Editing a nanobody against a bacterial MSMEG_0570 family protein

Target sequence: MPEMCFQIRWPDGQEENCYSPSLVIGDFLTPGQQYPVRDFVARCEQALTEASSRVQQKYGYFCSSAMDQLGRIQERAGHFETDPDGSVAVEAFKPGRR

Starting nanobody sequence: QVQLVESGGGLVQPGGSLRLSCAASGSVFYISSSGWYRQAPGEQRESVASMPSILNTEYADSVKGRFTISRDNAKNTVALQMNSLKPEDTAVYYCHARILSRRGLNDYWGQGTQVTVSS

Modelled complex:
């Protein structure tokens, strides 16, 4: 199962390289698009829990890296909870873990 | 293996408060979307409060401003704080959650807990 990274920019300009064990992120996010923080987090929650479920179906183990990534996204997003105009930009998808 | 168990129901006077808790047991990795539903005798089950995602909450108009849903993924719990209770809030309350476990991502329901607001 191909893994990938998605590169993002938070509303304060800080960039982050995010990991997914599955290409399913592409069903929820599009490179070049921006999403309100709440919408971005909802999309990541759906995508990364689905990615972890696919790893379990195919390989029989729990992917802690996917859920750790989701936790970091959720924690970081909390810093922008009161910024209604804040958006997260999805800059690129990149094959592999890095 | 995954079970949802509600607690915190009971008898309370109008204007009182209750806190319902829903604990997920078994091999729980993550609680995704979650919600509370209620059903009074002879009525349809209705959504009371939900968290379709961690940053989003939705409430029925009849409880808005009085009830608060929360989710604690570290403790595998979903809670409903119910304030300013009214006789019309009397119902069996059911917890729902979409849970990632060893069996993948599935939906689960609790067996329900009775809330009675006495007149």

The site was a mostly helical face of the target, running from R38 to Q56 and from M67 to G78, with F62 on a loop. Residues are numbered sequentially along each chain, not by an antibody scheme. All structures here were computed, and every statement about binding is a prediction from a modelled interface, not a measurement.

In the starting design, the nanobody's CDR1 placed F29 against target F62, while Y30 hydrogen-bonded to target E45 and Q74 and packed against E45, T49, M67 and L70. CDR2 lay along target R38, V41, A42, E45 and Q74, and framework R71 formed a salt bridge with target E45. CDR3 reached target S53, Q56 and M67. Each variant was made from, and compared with, the best design so far, called the reference. Edits always refer to the nanobody.

Variant 1. With S32→R/L105→H, the nanobody was expected to be a much weaker binder than the starting design, which remained the reference. S32 in CDR1 had only grazed target E45, and L105 in CDR3 had lain at the edge of target T49 and S53. The variant had no reliable pose. Arginine might seem a natural partner for a glutamate, but it is far larger than serine and may not have fitted. The histidine could equally have been responsible.

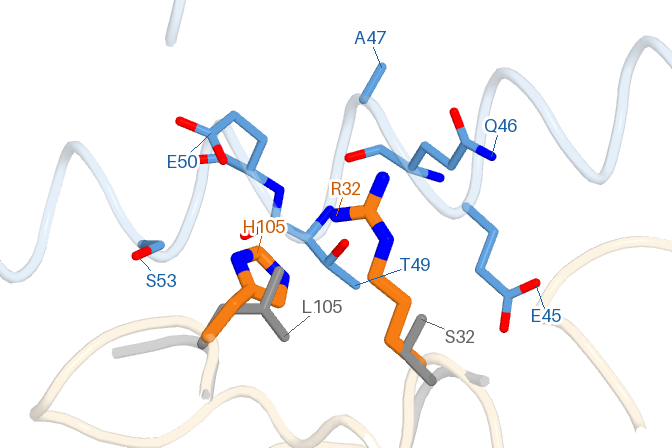
S32→R and L105→H laid onto the reference pose near target E45, Q46, T49 and S53, with old side chains gray, new ones orange and target residues blue. In every panel, a dashed line is a polar contact in that particular model; the text counts only contacts that most of the models share.

Variant 2. F29→R/I54→L was also expected to give a much weaker binder, and was dropped. In CDR1, F29 had rested against target F62. In CDR2, I54 had packed against target Q74 and hydrogen-bonded through its backbone to E45. One edit replaced a ring with a flexible, charged chain and the other moved a side-chain branch. With no dependable pose, their effects could not be separated.

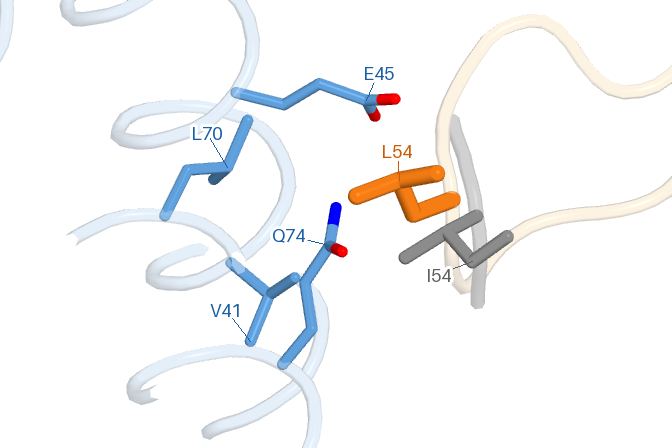
I54→L laid onto the reference pose, with target V41, E45, L70 and Q74.

Variant 3. N56→Y left the expected binding about the same, so the reference stood. The CDR2 asparagine had just brushed target R38 and A42, whereas tyrosine packed against A42. A broad ring can cover an alanine's methyl group, but here the added contact brought no clear benefit.

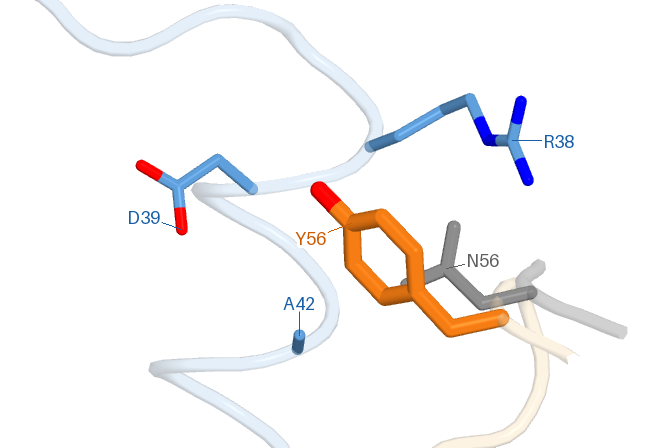
N56→Y beside target R38, D39 and A42.

Variant 4. The pair F29→H/L55→Y was expected to make a stronger binder and became the reference. Histidine kept a ring against target F62. In CDR2, Y55 retained leucine's packing against target R38 and V41 and added a hydrogen bond to the backbone of Q74. Tyrosine offers both a flat nonpolar face and a polar tip, which plausibly suited this spot, although neither edit was tested alone.

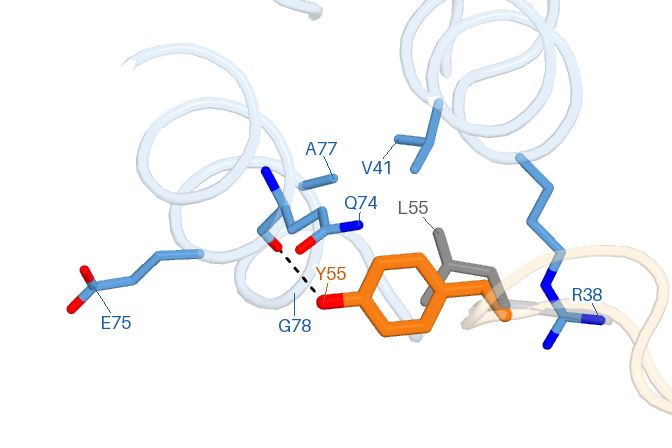
L55→Y among target R38, V41, Q74, A77 and G78.

Variant 5. L100→V, in CDR3, was expected to yield a weaker binder and was not kept. Leucine had packed against target S53 and M67, while valine met T49 and F62 instead. Elsewhere, the nanobody's I54 gained packing against target E45, and Y55 lost its hydrogen bond to the target backbone. Valine is shorter and branches closer to the main chain, so it probably could not fill the same space despite being hydrophobic.

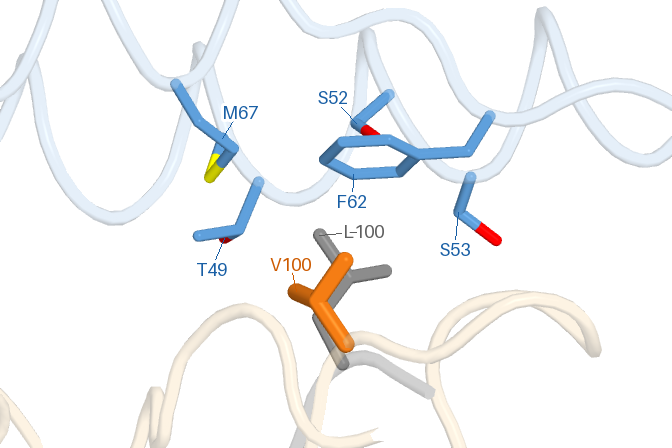
L100→V with target T49, S53, F62 and M67.

Variant 6. After L100→S/R102→M, a much weaker binder was expected, and the reference was unchanged. L100 had covered target S53 and M67, and R102, also in CDR3, had made a backbone hydrogen bond to target Q56. No trustworthy pose emerged. Methionine can offer the same backbone groups as arginine, whereas serine gives up most of leucine's nonpolar surface. That made position 100 the likelier cause, though the pair could not prove it.

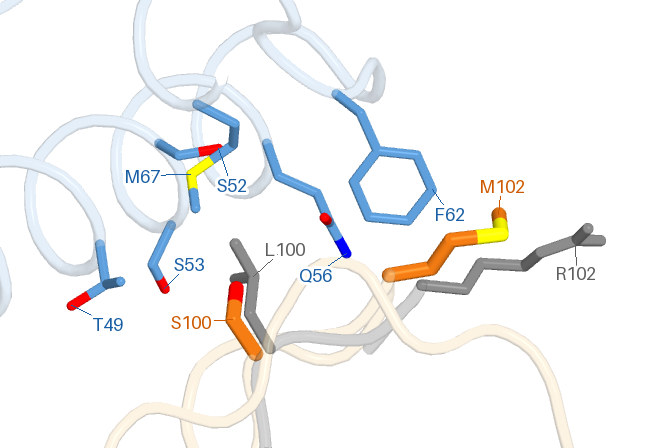
L100→S and R102→M laid onto the reference pose near target S53, Q56, F62 and M67.

Variant 7. S53→Q was expected to make the nanobody a weaker binder, and was discarded. This CDR2 serine had sat against target A42, but the longer glutamine found no stable contact with the target. Nearby Y55 also lost its hydrogen bond to the backbone of target Q74. A small residue may have let the loop lie closer to the helix.

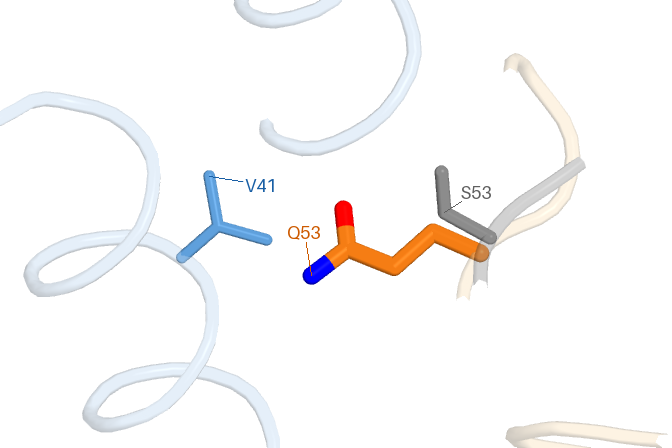
S53→Q near target V41, with the reference nanobody laid onto the new pose.

Variant 8. For S32→D/G104→A, the expectation was a much weaker binder, and neither edit was retained. S32 had been marginally in contact with target E45, as had G104 in CDR3 with target S53 and Q56. The variant could not be placed with confidence. Aspartate may have been repelled by the glutamate, or alanine may have restricted a loop shape that needed glycine's flexibility.

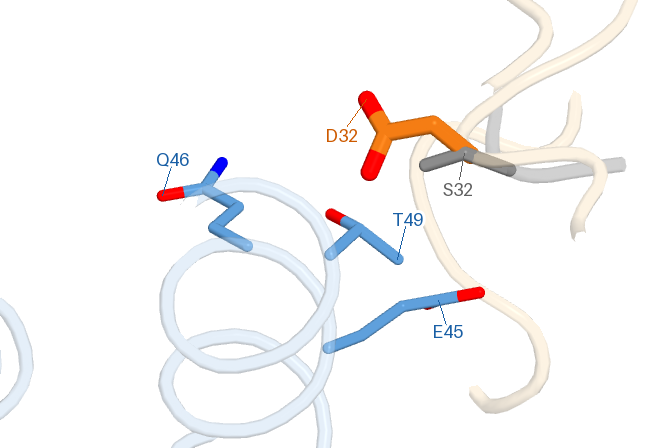
S32→D laid onto the reference pose beside target E45, Q46 and T49.

Variant 9. I54→T/L105→Y was expected to be a weaker binder, so the reference stayed. Threonine kept the backbone hydrogen bond to target E45 and replaced isoleucine's packing against Q74 with hydrogen bonds to E45 and Q74. Y105 packed against target T49, as leucine had in the reference. Meanwhile, the nanobody's Y30 lost its packing on T49, and L100 exchanged target M67 for T49. New hydrogen bonds must offset those given up to water, and these apparently did not compensate for the lost packing.

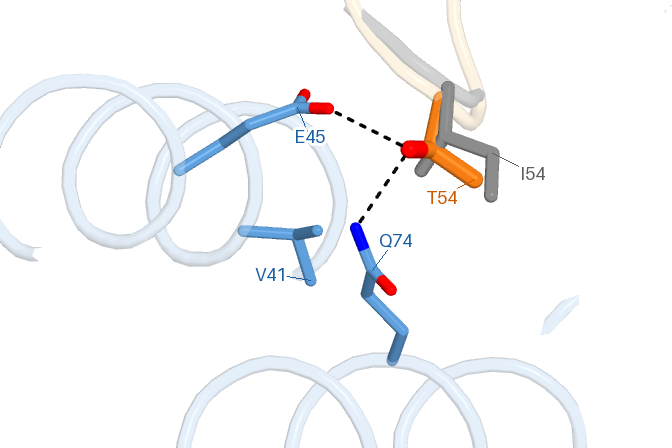
I54→T with target V41, E45 and Q74.

Variant 10. With R102→L, the nanobody was expected to be neither a stronger nor a weaker binder, and arginine was retained. The backbone hydrogen bond to target Q56 gave way to a glancing contact. This suggested that neither that bond nor the positive charge contributed much.

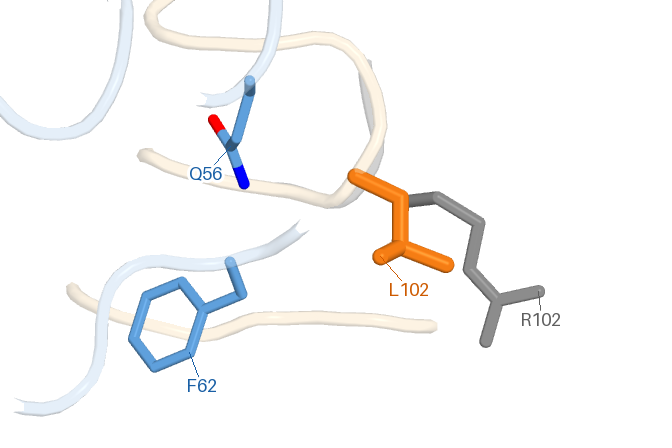
R102→L near target Q56 and F62.

Variant 11. Y55→P/L105→I produced what was expected to be a much weaker binder, and was set aside. Y55 had packed against target R38 and V41 and hydrogen-bonded to the backbone of Q74, while L105 had rested on target T49. There was no credible pose to inspect. Proline removes the aromatic ring and constrains the backbone, so it may have distorted CDR2, but a cost from isoleucine could not be excluded.

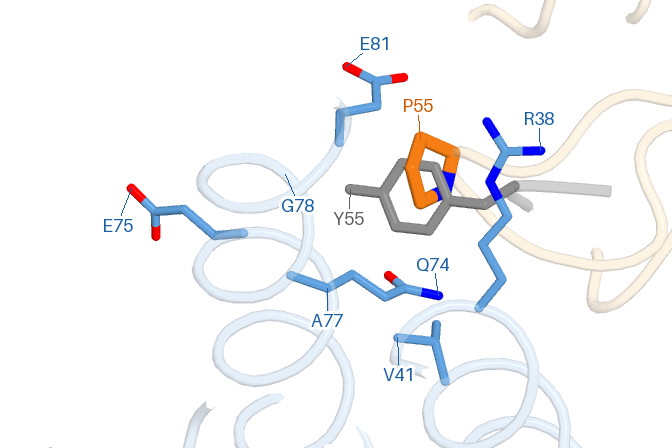
Y55→P with target R38, V41, Q74, A77 and G78.

Variant 12. N56→Y, now made on the reference carrying H29 and Y55, was expected to give a stronger binder and was carried forward. Where asparagine had skimmed target R38 and A42, tyrosine packed against D39 and A42. The nanobody's I54 gained packing on target V41, A42 and E45, although its S53 left A42 and Y55 lost the hydrogen bond to target Q74. The same edit had been neutral in variant 3, so its value seemed to depend on context, perhaps on neighbouring Y55 helping CDR2 settle against the helix.

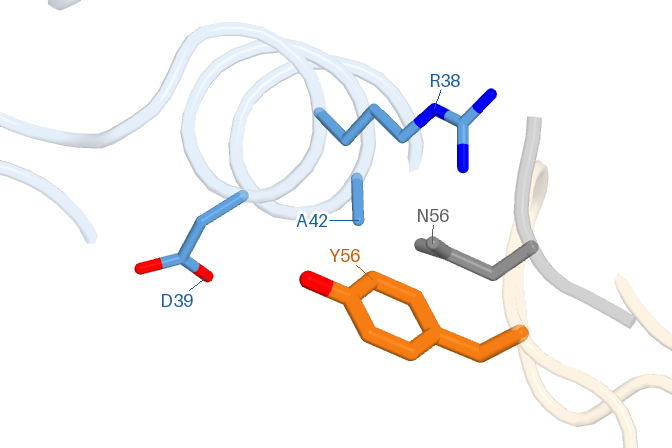
N56→Y with target R38, D39 and A42.

Variant 13. Y55→F/G104→R was expected to be a much weaker binder and went no further. Y55 had been packing against target R38 and V41, and G104 had lain lightly against target S53 and Q56. No convincing pose was found. Phenylalanine removed only a hydroxyl, and Y55 no longer hydrogen-bonded to the target in this reference. Putting arginine in place of glycine therefore looked the more disruptive edit, though it was not isolated.

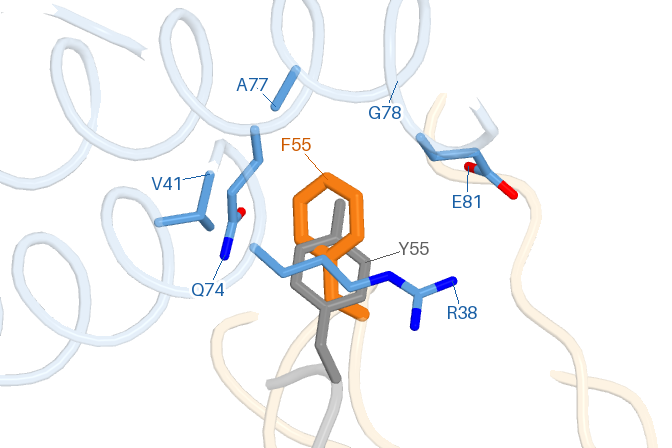
Y55→F with target R38, V41, Q74, A77 and G78.

Variant 14. From H29→S/I54→T came a design expected to be a weaker binder, leaving the reference in place. Serine still contacted target F62. Threonine kept the backbone hydrogen bond to target E45 and added another to that residue, but gave up isoleucine's packing against V41, A42, E45 and Q74. The nanobody's Y56 also lost contact with target D39. As in variant 9, trading nonpolar packing for polar bonds at position 54 was a plausible cause, again with a second edit present.

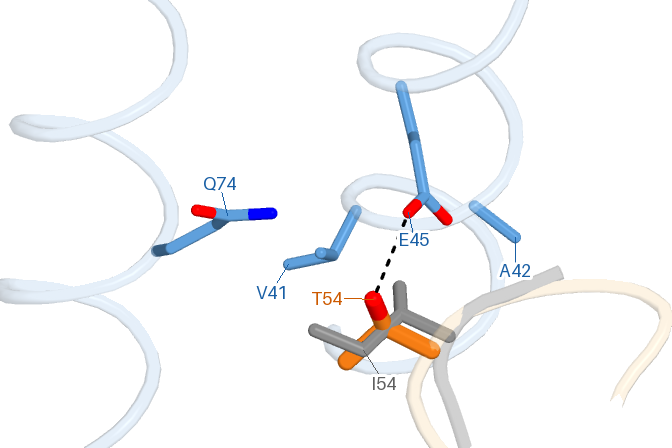
I54→T among target V41, A42, E45 and Q74.

Variant 15. L100→K was expected to make a much weaker binder and was rejected. Leucine's packing against target S53 and M67 was gone, with no reliable pose in its place. This single edit tied the loss directly to position 100. Lysine lacks leucine's branched shape, and burying its charge beside a methionine would probably be costly.

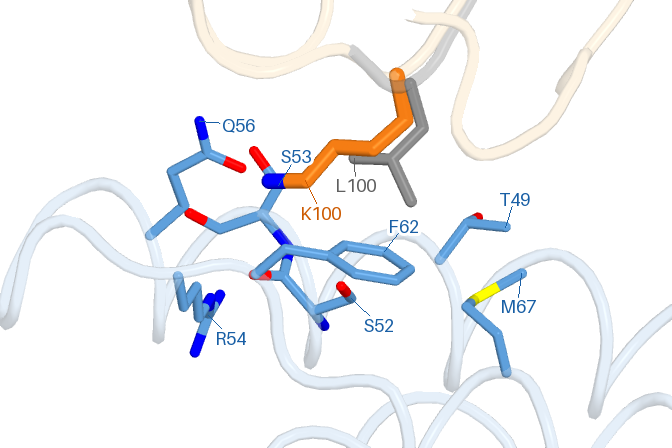
L100→K laid onto the reference pose near target T49, S53, F62 and M67.

Variant 16. With S32→L, a stronger binder was expected, and this design became the reference. Serine had scarcely reached target E45 and T49, whereas leucine packed against E45 and Q46. Both of these polar residues have nonpolar carbon stems that a leucine can cover without adding charge, unlike the arginine and aspartate tried earlier. CDR2 adjusted too: its S53 regained target A42, Y56 moved from target D39 to R38, and I54 lost its packing on V41 and A42.

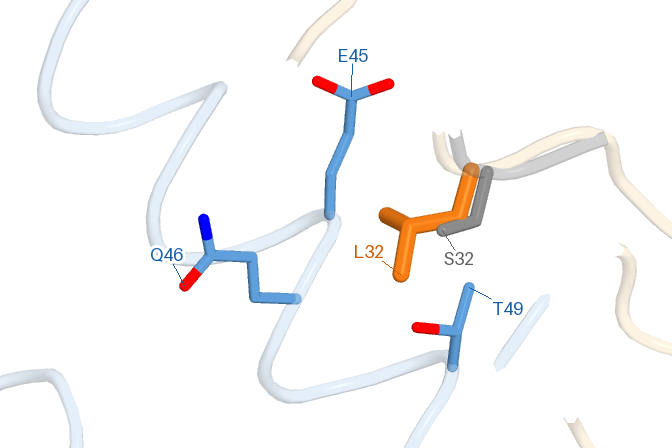
S32→L beside target E45, Q46 and T49.

Variant 17. Y56→W/L100→I was expected to give a much weaker binder, and the reference held. Y56 had packed against target R38 and A42, and L100 against target S53 and M67. The variant had no dependable pose. Tryptophan may have been too bulky. Isoleucine, though the same size as leucine, branches near the backbone like the valine of variant 5 and may have fitted poorly. Either edit could have caused the loss.

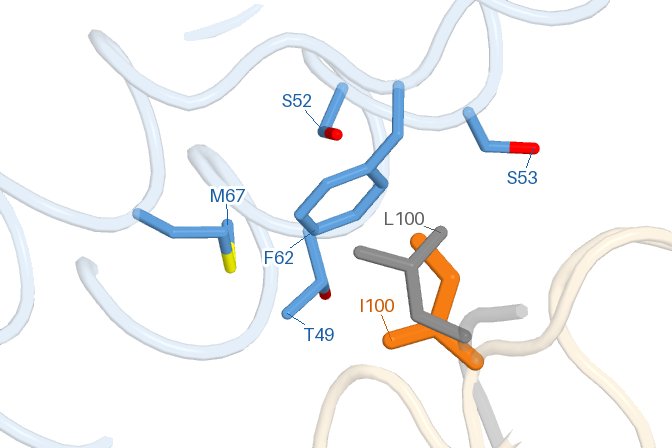
L100→I with target T49, S53, F62 and M67.

Variant 18. H29→S/R102→S was expected to be about as strong a binder as the reference, and was not adopted. S29 stayed against target F62. S102 made only slight contact with target Q56, but the nanobody's G104 took up a backbone hydrogen bond to that residue, and L100 added packing on target T49. Both edited positions thus seemed tolerant, which pointed to I54→T as the likelier problem in variant 14.

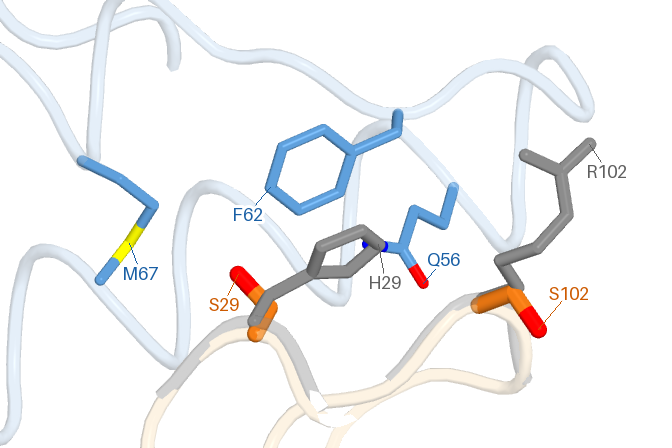
H29→S and R102→S with target Q56, F62 and M67.

Variant 19. L100→N was expected to leave a much weaker binder and was not kept. Leucine had packed against target S53 and M67, and the asparagine variant could not be positioned reliably. Asparagine resembles leucine in outline but ends in a polar amide, suggesting that this spot needed nonpolar character as well as shape.

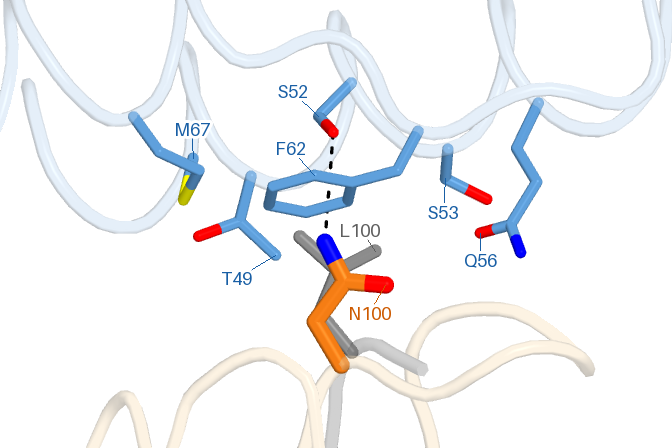
L100→N laid onto the reference pose near target T49, S53, F62 and M67.

The best design overall was variant 16, carrying F29→H/S32→L/L55→Y/N56→Y. It was expected to be a much stronger binder than the starting nanobody, and its predicted interface was moderately confident.

Final nanobody sequence: QVQLVESGGGLVQPGGSLRLSCAASGSVHYILSSGWYRQAPGEQRESVASMPSIYYTEYADSVKGRFTISRDNAKNTVALQMNSLKPEDTAVYYCHARILSRRGLNDYWGQGTQVTVSS

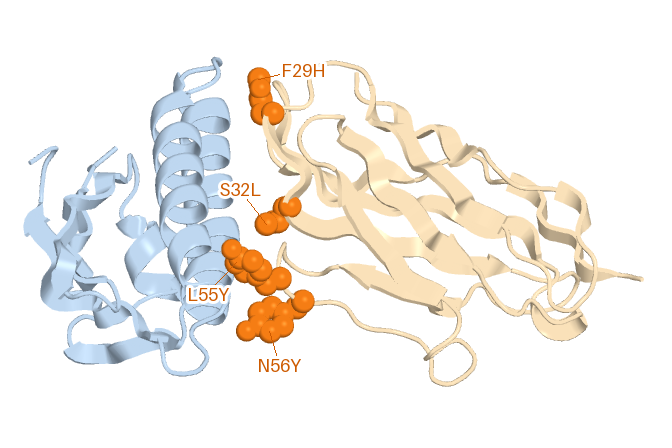
The final complex, with the target pale blue, the nanobody pale orange and the side chains that differ from the start as orange spheres.

The predictions favored close, largely nonpolar packing around a polar centre at target E45. That glutamate paired with the nanobody's R71 and hydrogen-bonded to Y30 and the backbone of I54. Y30 and R71 were never edited, so their importance was inferred from contacts alone. The clearest preference was for leucine at nanobody position 100, against target S53 and M67, since every variant that replaced it was expected to bind more weakly. The predictions also favored leucine at 32 over target E45 and Q46, a small serine at 53 beside target A42, and probably isoleucine at 54. Tyrosines at 55 and 56 covered target R38, V41 and A42, although the first arrived with H29 and the second helped only after that pair was in place.

Nanobody position 102 accepted leucine or serine, and position 29 accepted a ring or serine against target F62. The predictions argued against polar, charged or differently branched residues at 100, and against glutamine at 53. On the less certain evidence of paired edits, they also disfavored charge at 32, threonine at 54, proline at 55 and replacing G104 or L105.